# Side-chain edits in a nanobody against a deazaflavin-dependent oxidoreductase

The target is a nitroreductase family deazaflavin-dependent oxidoreductase from Actinomycetes.

Target sequence: MADLFVNVLRGHQWLYEKSGGLVGHRLLFGNPTLLLRTVGRKSGKDRTNALTYARDGKDYLVTASNGGSVRPPGWLANVKAKGDCEIQVGSERIAVTGRATYPDDPEYARRWALVDKVNGGRYSAYQEKTSRPIAVVVLSPR

Starting nanobody, numbered sequentially along the chain: QVQLVESGGGLVQVGGSLRLSCVVSGSIFSLGFVGWYRQAPGKRREMVADIISKRITAYAGSVKGRFTISRDNAKKTSYLQMNNVKPEDTGVYYCRLIFGGDYWGQGTQVTVSS

Computed backbone of the complex, before any changes:
Amino acid sequence: MADLFVNVLRGHQWLYEKSGGLVGHRLLFGNPTLLLRTVGRKSGKDRTNALTYARDGKDYLVTASNGGSVRPPGWLANVKAKGDCEIQVGSERIAVTGRATYPDDPEYARRWALVDKVNGGRYSAYQEKTSRPIAVVVLSPR
Amino acid sequence: QVQLVESGGGLVQVGGSLRLSCVVSGSIFSLGFVGWYRQAPGKRREMVADIISKRITAYAGSVKGRFTISRDNAKKTSYLQMNNVKPEDTGVYYCRLIFGGDYWGQGTQVTVSS
């Protein structure tokens, strides 16, 4: 199940990238999707991940669920190492600064509600499968 | 179609104990993020405790060491065990569920008497 989900996400990401955001923007589950572009912490190479997002004012929220895997996604480490990154929303590229938040953040529950609503409860289901706290990453335009 | 029903509130003496329950029903197949909040008269609703997974809990500083949040996923129920209660624990206690939507119960009154 997790491997199939990861492969579906990779196919969606490919279509989103190849169409310049014209196709794939809402294909997966009908959810709004952005491309997160980071620099690999160890490799120094550009990395791109398609992620469901929610809005919180001017900020974009993404969730480091990795489909409920026991390991966080690799892009989370990249954001923690260098917060300045880029997102693409549709055809628009936006410079952002990313900040990972966890349950000890007083805004975590509020932000969780926003991202989990967009994904129909799937993040809450993923959190039940793992004892690691799933980060909510706040992407603030610069 | 999701309902949260709190129970177990009532009158409790200072230093005593009380256990609140929150039963979730409707089209939710599992608990996700469950919180307990409270509201005293004239004050804002404040977080008391959250349980996010089997092992991830968080507490307000004012209740740490006295209150324990737990859950039983099979019964779709969260519990708030309140020990060594103080007058400032008086208020309406609300259960919150985040699972797709953001759902609240109607609340149960807890009154701590001297």

All structures and binding outcomes described here are computed predictions, and none has been measured.

1. In terms of predicted binding, the mutant with S30N, V34A and F99Y is an improvement over the starting design, and it becomes the reference. The contacts do not explain the gain. In the binder's CDR1, Asn30 lacks the hydrogen bond that Ser30 makes to target Glu128, and position 34 has no steady contact before or after. In CDR3, Phe99 lies against target Gly121, Ser124 and Ala125, whereas Tyr99 keeps only Ser124. Backbone hydrogen bonds from binder Leu31 to target Glu128 and from binder Gly100 to target Lys117 also disappear.

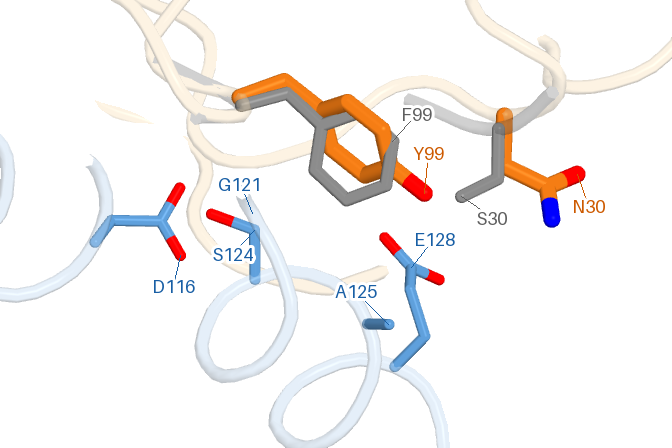
F99Y and S30N near target Ser124, Ala125 and Glu128, with old side chains gray, new ones orange and target residues blue. These views use one predicted model apiece and draw its polar contacts as dashes; some don't hold up in repeat predictions, and the text doesn't count them.

2. The edits are G32Y, R96N and G100H, and the predicted effect is a far looser hold on the target. In the reference, binder Gly32 grazes target Ser124 and Glu128, binder Arg96 grazes target Ala109 and Arg110, and the backbone of binder Gly100 hydrogen-bonds to target Asp116. The mutant cannot be placed reliably and is dropped. Rings may not fit where the glycines sit, but no one edit can be blamed.

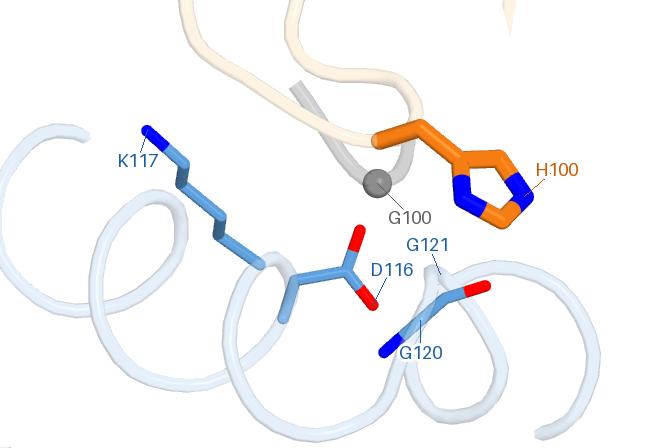
G100H beside target Asp116, Lys117, Gly120 and Gly121.

3. Given F33Y, I98M and G100Y, computed binding drops sharply, and the reference stands. Binder Phe33 and Ile98 normally share a largely nonpolar helical patch made of target Tyr108, Ala109, Trp112 and Ala113. With no dependable structure for the mutant, the cause is open: it could be the added hydroxyl, the more flexible methionine or the bulk at position 100.

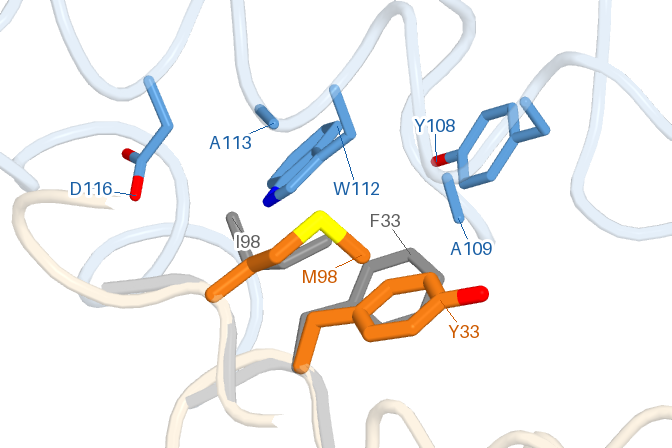
F33Y and I98M laid onto the reference pose, near target Tyr108, Ala109, Trp112 and Ala113.

4. Carrying A58V, the nanobody is predicted to be a stronger binder than the reference. Ala58 in CDR2 only brushes target Pro103, while valine packs against it. The two extra methyl groups plausibly fill a gap beside the nonpolar proline ring. The edit is carried forward.

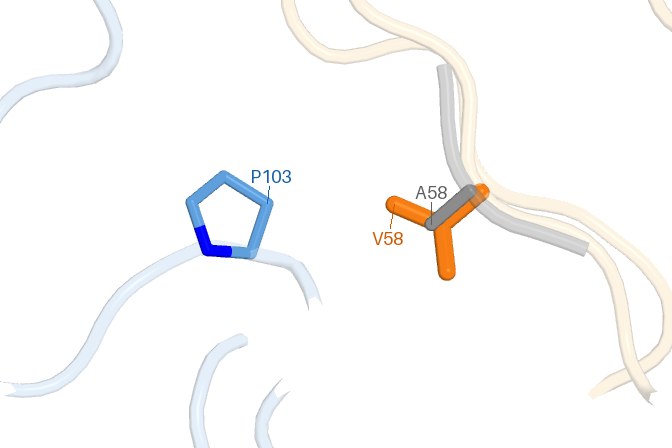
A58V beside target Pro103.

5. With N30S and Y99F in place, modelled binding is stronger than for the reference, and both reversions are kept. Binder Ser30 regains its hydrogen bond to target Glu128, and binder Phe99 settles against target Gly121, Ser124 and Ala125, where tyrosine makes only glancing contacts. Their separate contributions are unknown, but the result suggests that V34A, which remains, accounts for the gain in mutant 1.

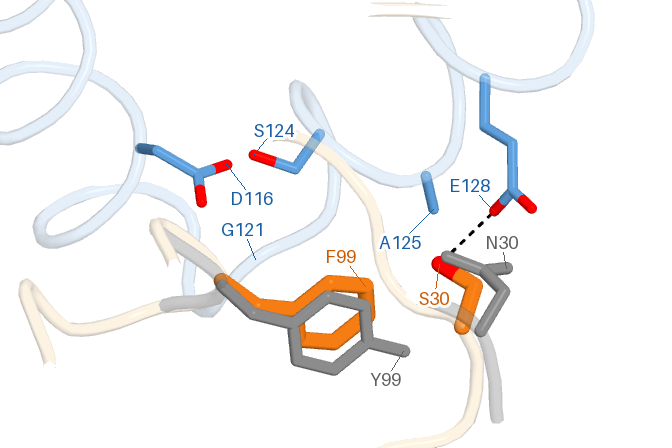
Y99F and N30S near target Gly121, Ser124, Ala125 and Glu128.

6. In terms of predicted binding, G100L is a large step backward from the reference and is discarded. Leucine reaches target Gly120 but forfeits the backbone hydrogen bond to target Asp116. Although binder Ser53 gains contact with target Gln127, binder Ser30 and Ile98 lose their hydrogen bonds to target Glu128 and Ser124, and binder Phe99 leaves target Ala125. Glycine's small size or backbone freedom probably lets CDR3 seat closely, which would also fit mutants 2 and 3.

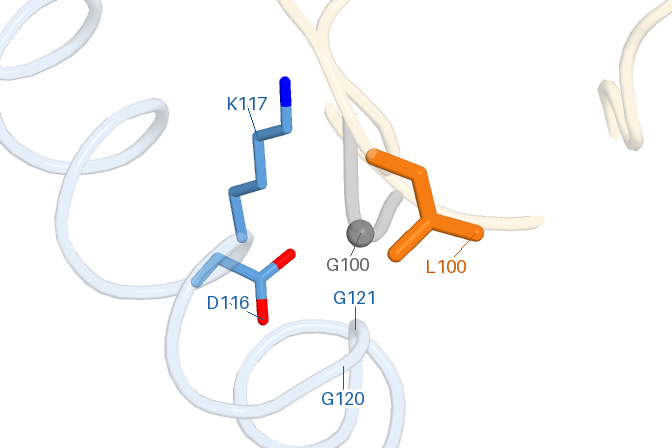
G100L beside target Asp116, Lys117, Gly120 and Gly121.

7. The edits are F29S and I52L, and the computed hold on the target is tighter. In CDR1, Ser29 gives up the contact of Phe29 with target Ala125. In CDR2, Leu52 meets target Pro103, Tyr108 and Gln127, just as isoleucine does. Leucine's different branching may suit that surface, but the contacts do not show which edit helps. This mutant becomes the reference.

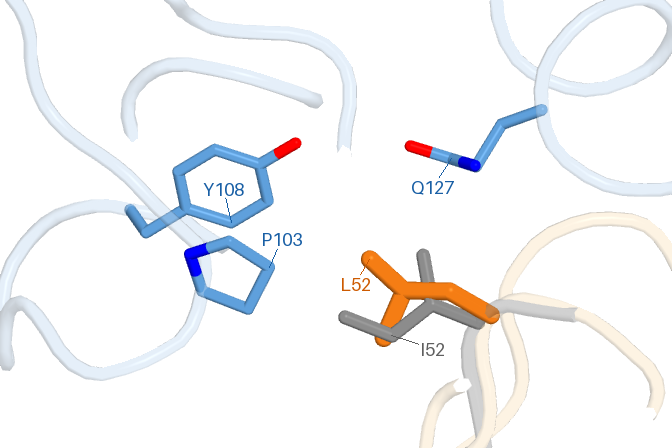
I52L among target Pro103, Tyr108 and Gln127.

8. Predicted binding, given F33I, drops. The ring of binder Phe33 spans target Tyr108, Ala109 and Trp112, whereas isoleucine reaches only Trp112. Nonpolar character alone seems insufficient without the ring's breadth, and phenylalanine stays.

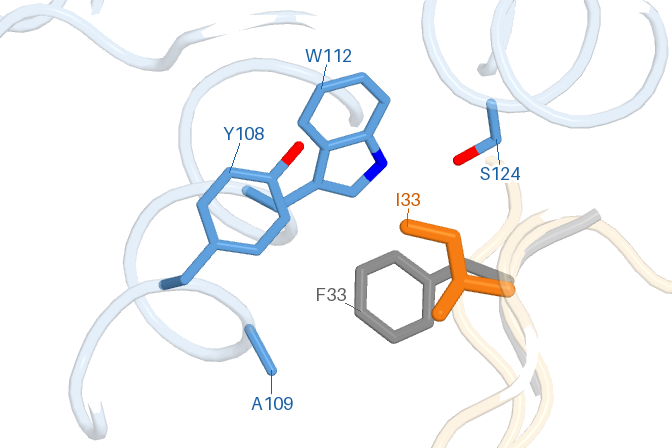
F33I near target Tyr108, Ala109 and Trp112.

9. Carrying F33L, R55Y and I56H, the nanobody is expected to be a far weaker binder than the reference, so none is kept. Binder Leu33 loses target Tyr108, while binder Tyr55 adds target Thr130 to the existing contact with Ser131. Binder Ile56 rests along the target loop of Ser131, Arg132 and Pro133; histidine hydrogen-bonds to the Ser131 backbone but loses Arg132. Hydrogen bonds from binder Ser53 to the target Thr130 backbone and from binder Asn73 to target Glu128 also go. The new contacts apparently cannot repay these losses.

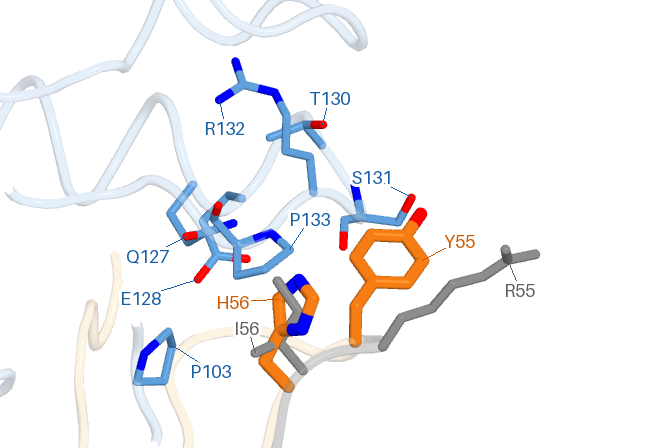
I56H and R55Y beside target Thr130, Ser131, Arg132 and Pro133.

10. With V58A and F99Y in place, computed binding is weaker than for the reference, which is retained. Binder Ala58 still touches target Pro103, and binder Tyr99 still touches target Ser124 and Ala125, but the hydrogen bond from binder Ser53 to target Thr130 is lost. The direction agrees with mutants 4 and 5, though the cost cannot be divided between the edits.

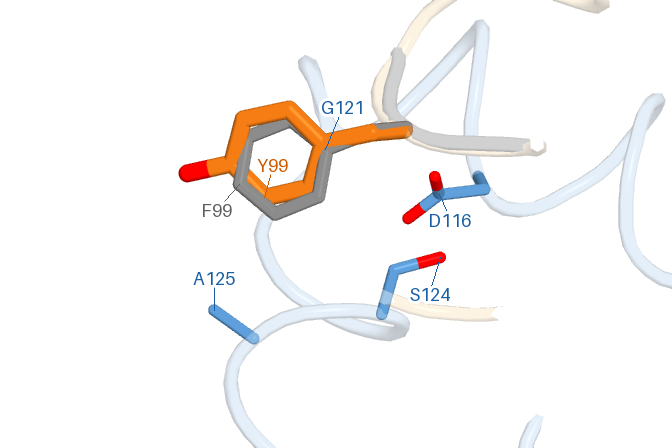
F99Y near target Asp116, Gly121, Ser124 and Ala125.

11. In terms of modelled binding, R96K is a major step backward, and arginine stays. Binder Arg96 only skims target Ala109 and Arg110, and lysine skims Ala109 alone. Such slight contacts do not explain the loss. Since the charge is preserved, arginine's reach or hydrogen bonding may matter, perhaps in supporting the binder's own CDR3.

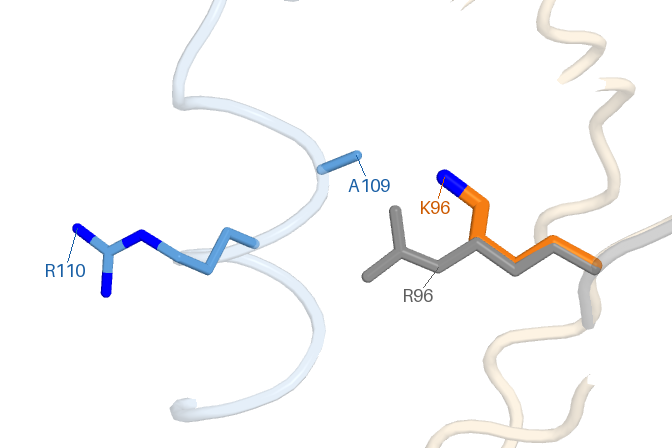
R96K beside target Ala109 and Arg110.

12. The edit is G32L, and the predicted hold on the target is far looser. Binder Gly32 lies just within reach of target Ser124 and Glu128, and with leucine no trustworthy bound arrangement emerges. As with the tyrosine in mutant 2, there may be no room for a large side chain, or CDR1 may need glycine's flexibility. The reference is unchanged.

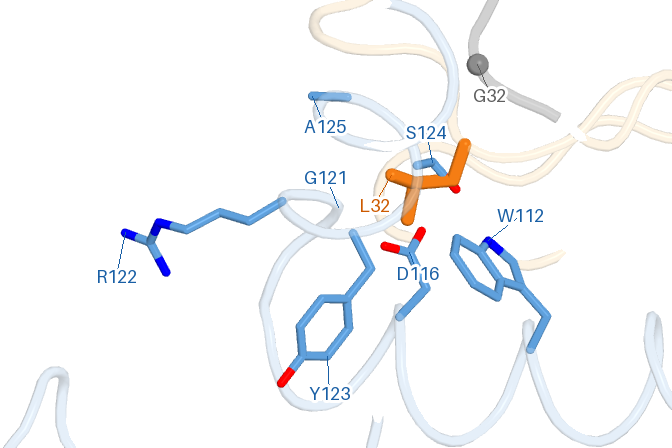
G32L laid onto the reference pose, near target Trp112, Tyr123, Ser124 and Ala125.

13. Given I98L and G100Y, computed binding falls steeply, and both are set aside. In the reference, binder Ile98 contacts target Ala109, Trp112 and Ala113, and backbone hydrogen bonds tie binder positions 98 and 100 to target Ser124 and Asp116. The mutant's placement is too uncertain to compare. Judging by mutant 6, losing Gly100 could suffice, so little is learned about Leu98.

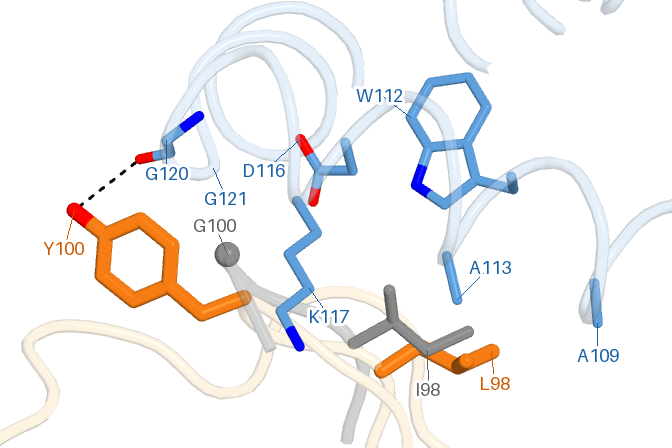
I98L and G100Y near target Trp112, Ala113, Asp116 and Lys117.

14. Carrying F33V, the nanobody is predicted to be a weaker binder than the reference, and the edit is dropped. Like isoleucine, valine keeps target Trp112 but loses Tyr108 and Ala109. This strengthens the inference that a short, branched side chain cannot cover the patch.

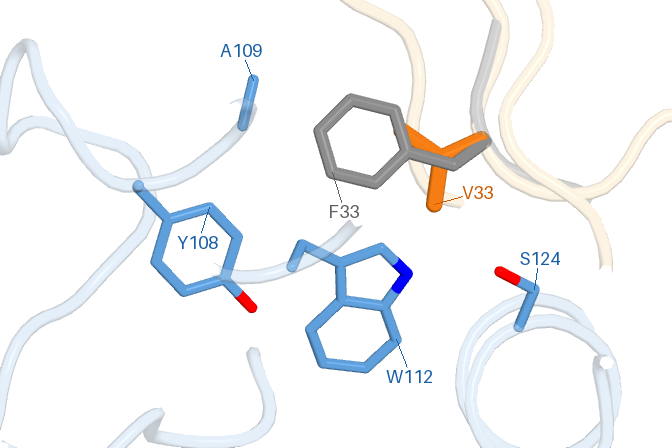
F33V near target Tyr108, Ala109 and Trp112.

15. With R55H in place, modelled binding is about the same as for the reference. Either side chain at this CDR2 position rests on target Ser131, so the contact seems not to need arginine's length or full charge. The reference keeps Arg55.

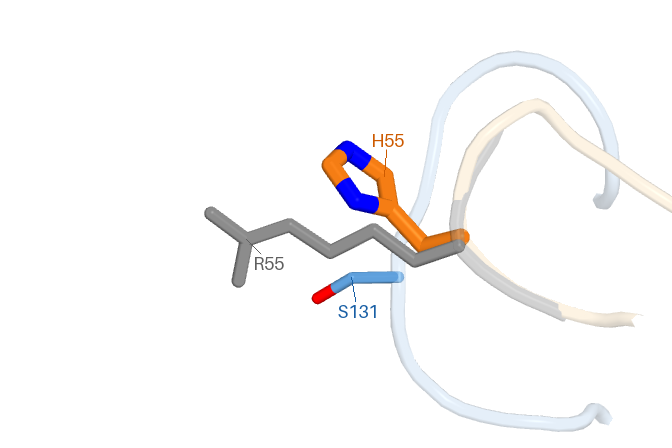
R55H beside target Ser131.

16. In terms of predicted binding, L31V with I56Q is a large step backward, and neither is adopted. Binder position 31 grazes target Glu128 either way, but binder Gln56 keeps only target Pro133, losing Ser131 and Arg132. The binder shifts, and its Ser53 and Asn73 lose their hydrogen bonds to target Thr130 and Glu128. Polar glutamine may replace isoleucine's packing poorly, though an effect of Val31 cannot be excluded.

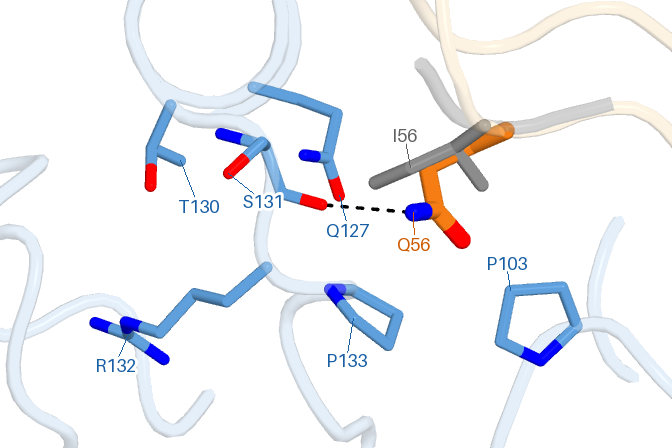
I56Q beside target Thr130, Ser131, Arg132 and Pro133.

17. The edits are L52Q and I56Y, and the computed hold is far looser, so the reference stands. Binder Gln52 gains hydrogen bonds to target Tyr108 and Gln127 but leaves Pro103. Binder Tyr56 touches target Pro103 and Pro133 but leaves Ser131 and Arg132. Binder Ser30 loses its bond to target Glu128, and binder Ser53 loses both target Glu128 and Thr130. As in mutant 9, new hydrogen bonds do not appear to offset the disruption around them.

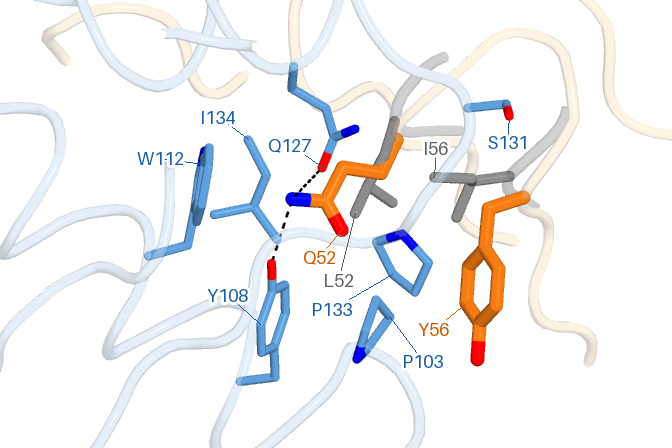
L52Q and I56Y among target Pro103, Tyr108, Gln127 and Pro133.

The best design overall is mutant 7, which differs from the start by F29S, V34A, I52L and A58V. It is predicted to bind far better than the starting nanobody, and its interface is modelled with confidence.

Final sequence: QVQLVESGGGLVQVGGSLRLSCVVSGSISSLGFAGWYRQAPGKRREMVADILSKRITVYAGSVKGRFTISRDNAKKTSYLQMNNVKPEDTGVYYCRLIFGGDYWGQGTQVTVSS

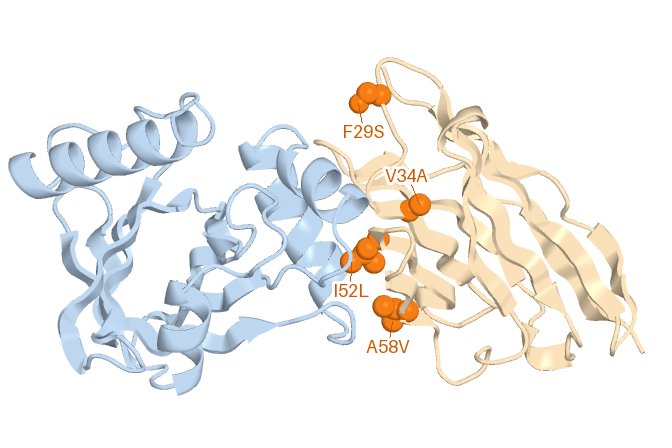
The final complex, with the target pale blue, the binder pale orange and the side chains that differ from the start as orange spheres.

Against this target, the predictions favor closely fitted nonpolar side chains. On the helical patch around target Trp112, they prefer the broad ring of binder Phe33 to smaller aliphatic groups, with Ile98 alongside. Binder Phe99 covers target Ser124 and Ala125, binder Leu52 and Val58 meet target Pro103, and binder Ile56 follows the target loop from Ser131 to Pro133. Single edits support Phe33 and Val58, while the other choices rest on combined edits.

Around this packing, the favored design keeps hydrogen bonds from binder Ser30 and framework Asn73 to target Glu128, from binder Ser53 to target Thr130, and from the CDR3 backbone to target Asp116 and Ser124. Binder position 55 tolerates histidine. The predictions argue against bulky replacements for binder Gly32 or Gly100, against even lysine for Arg96, and, more tentatively, against trading nonpolar packing at positions 52 and 56 for polar side chains.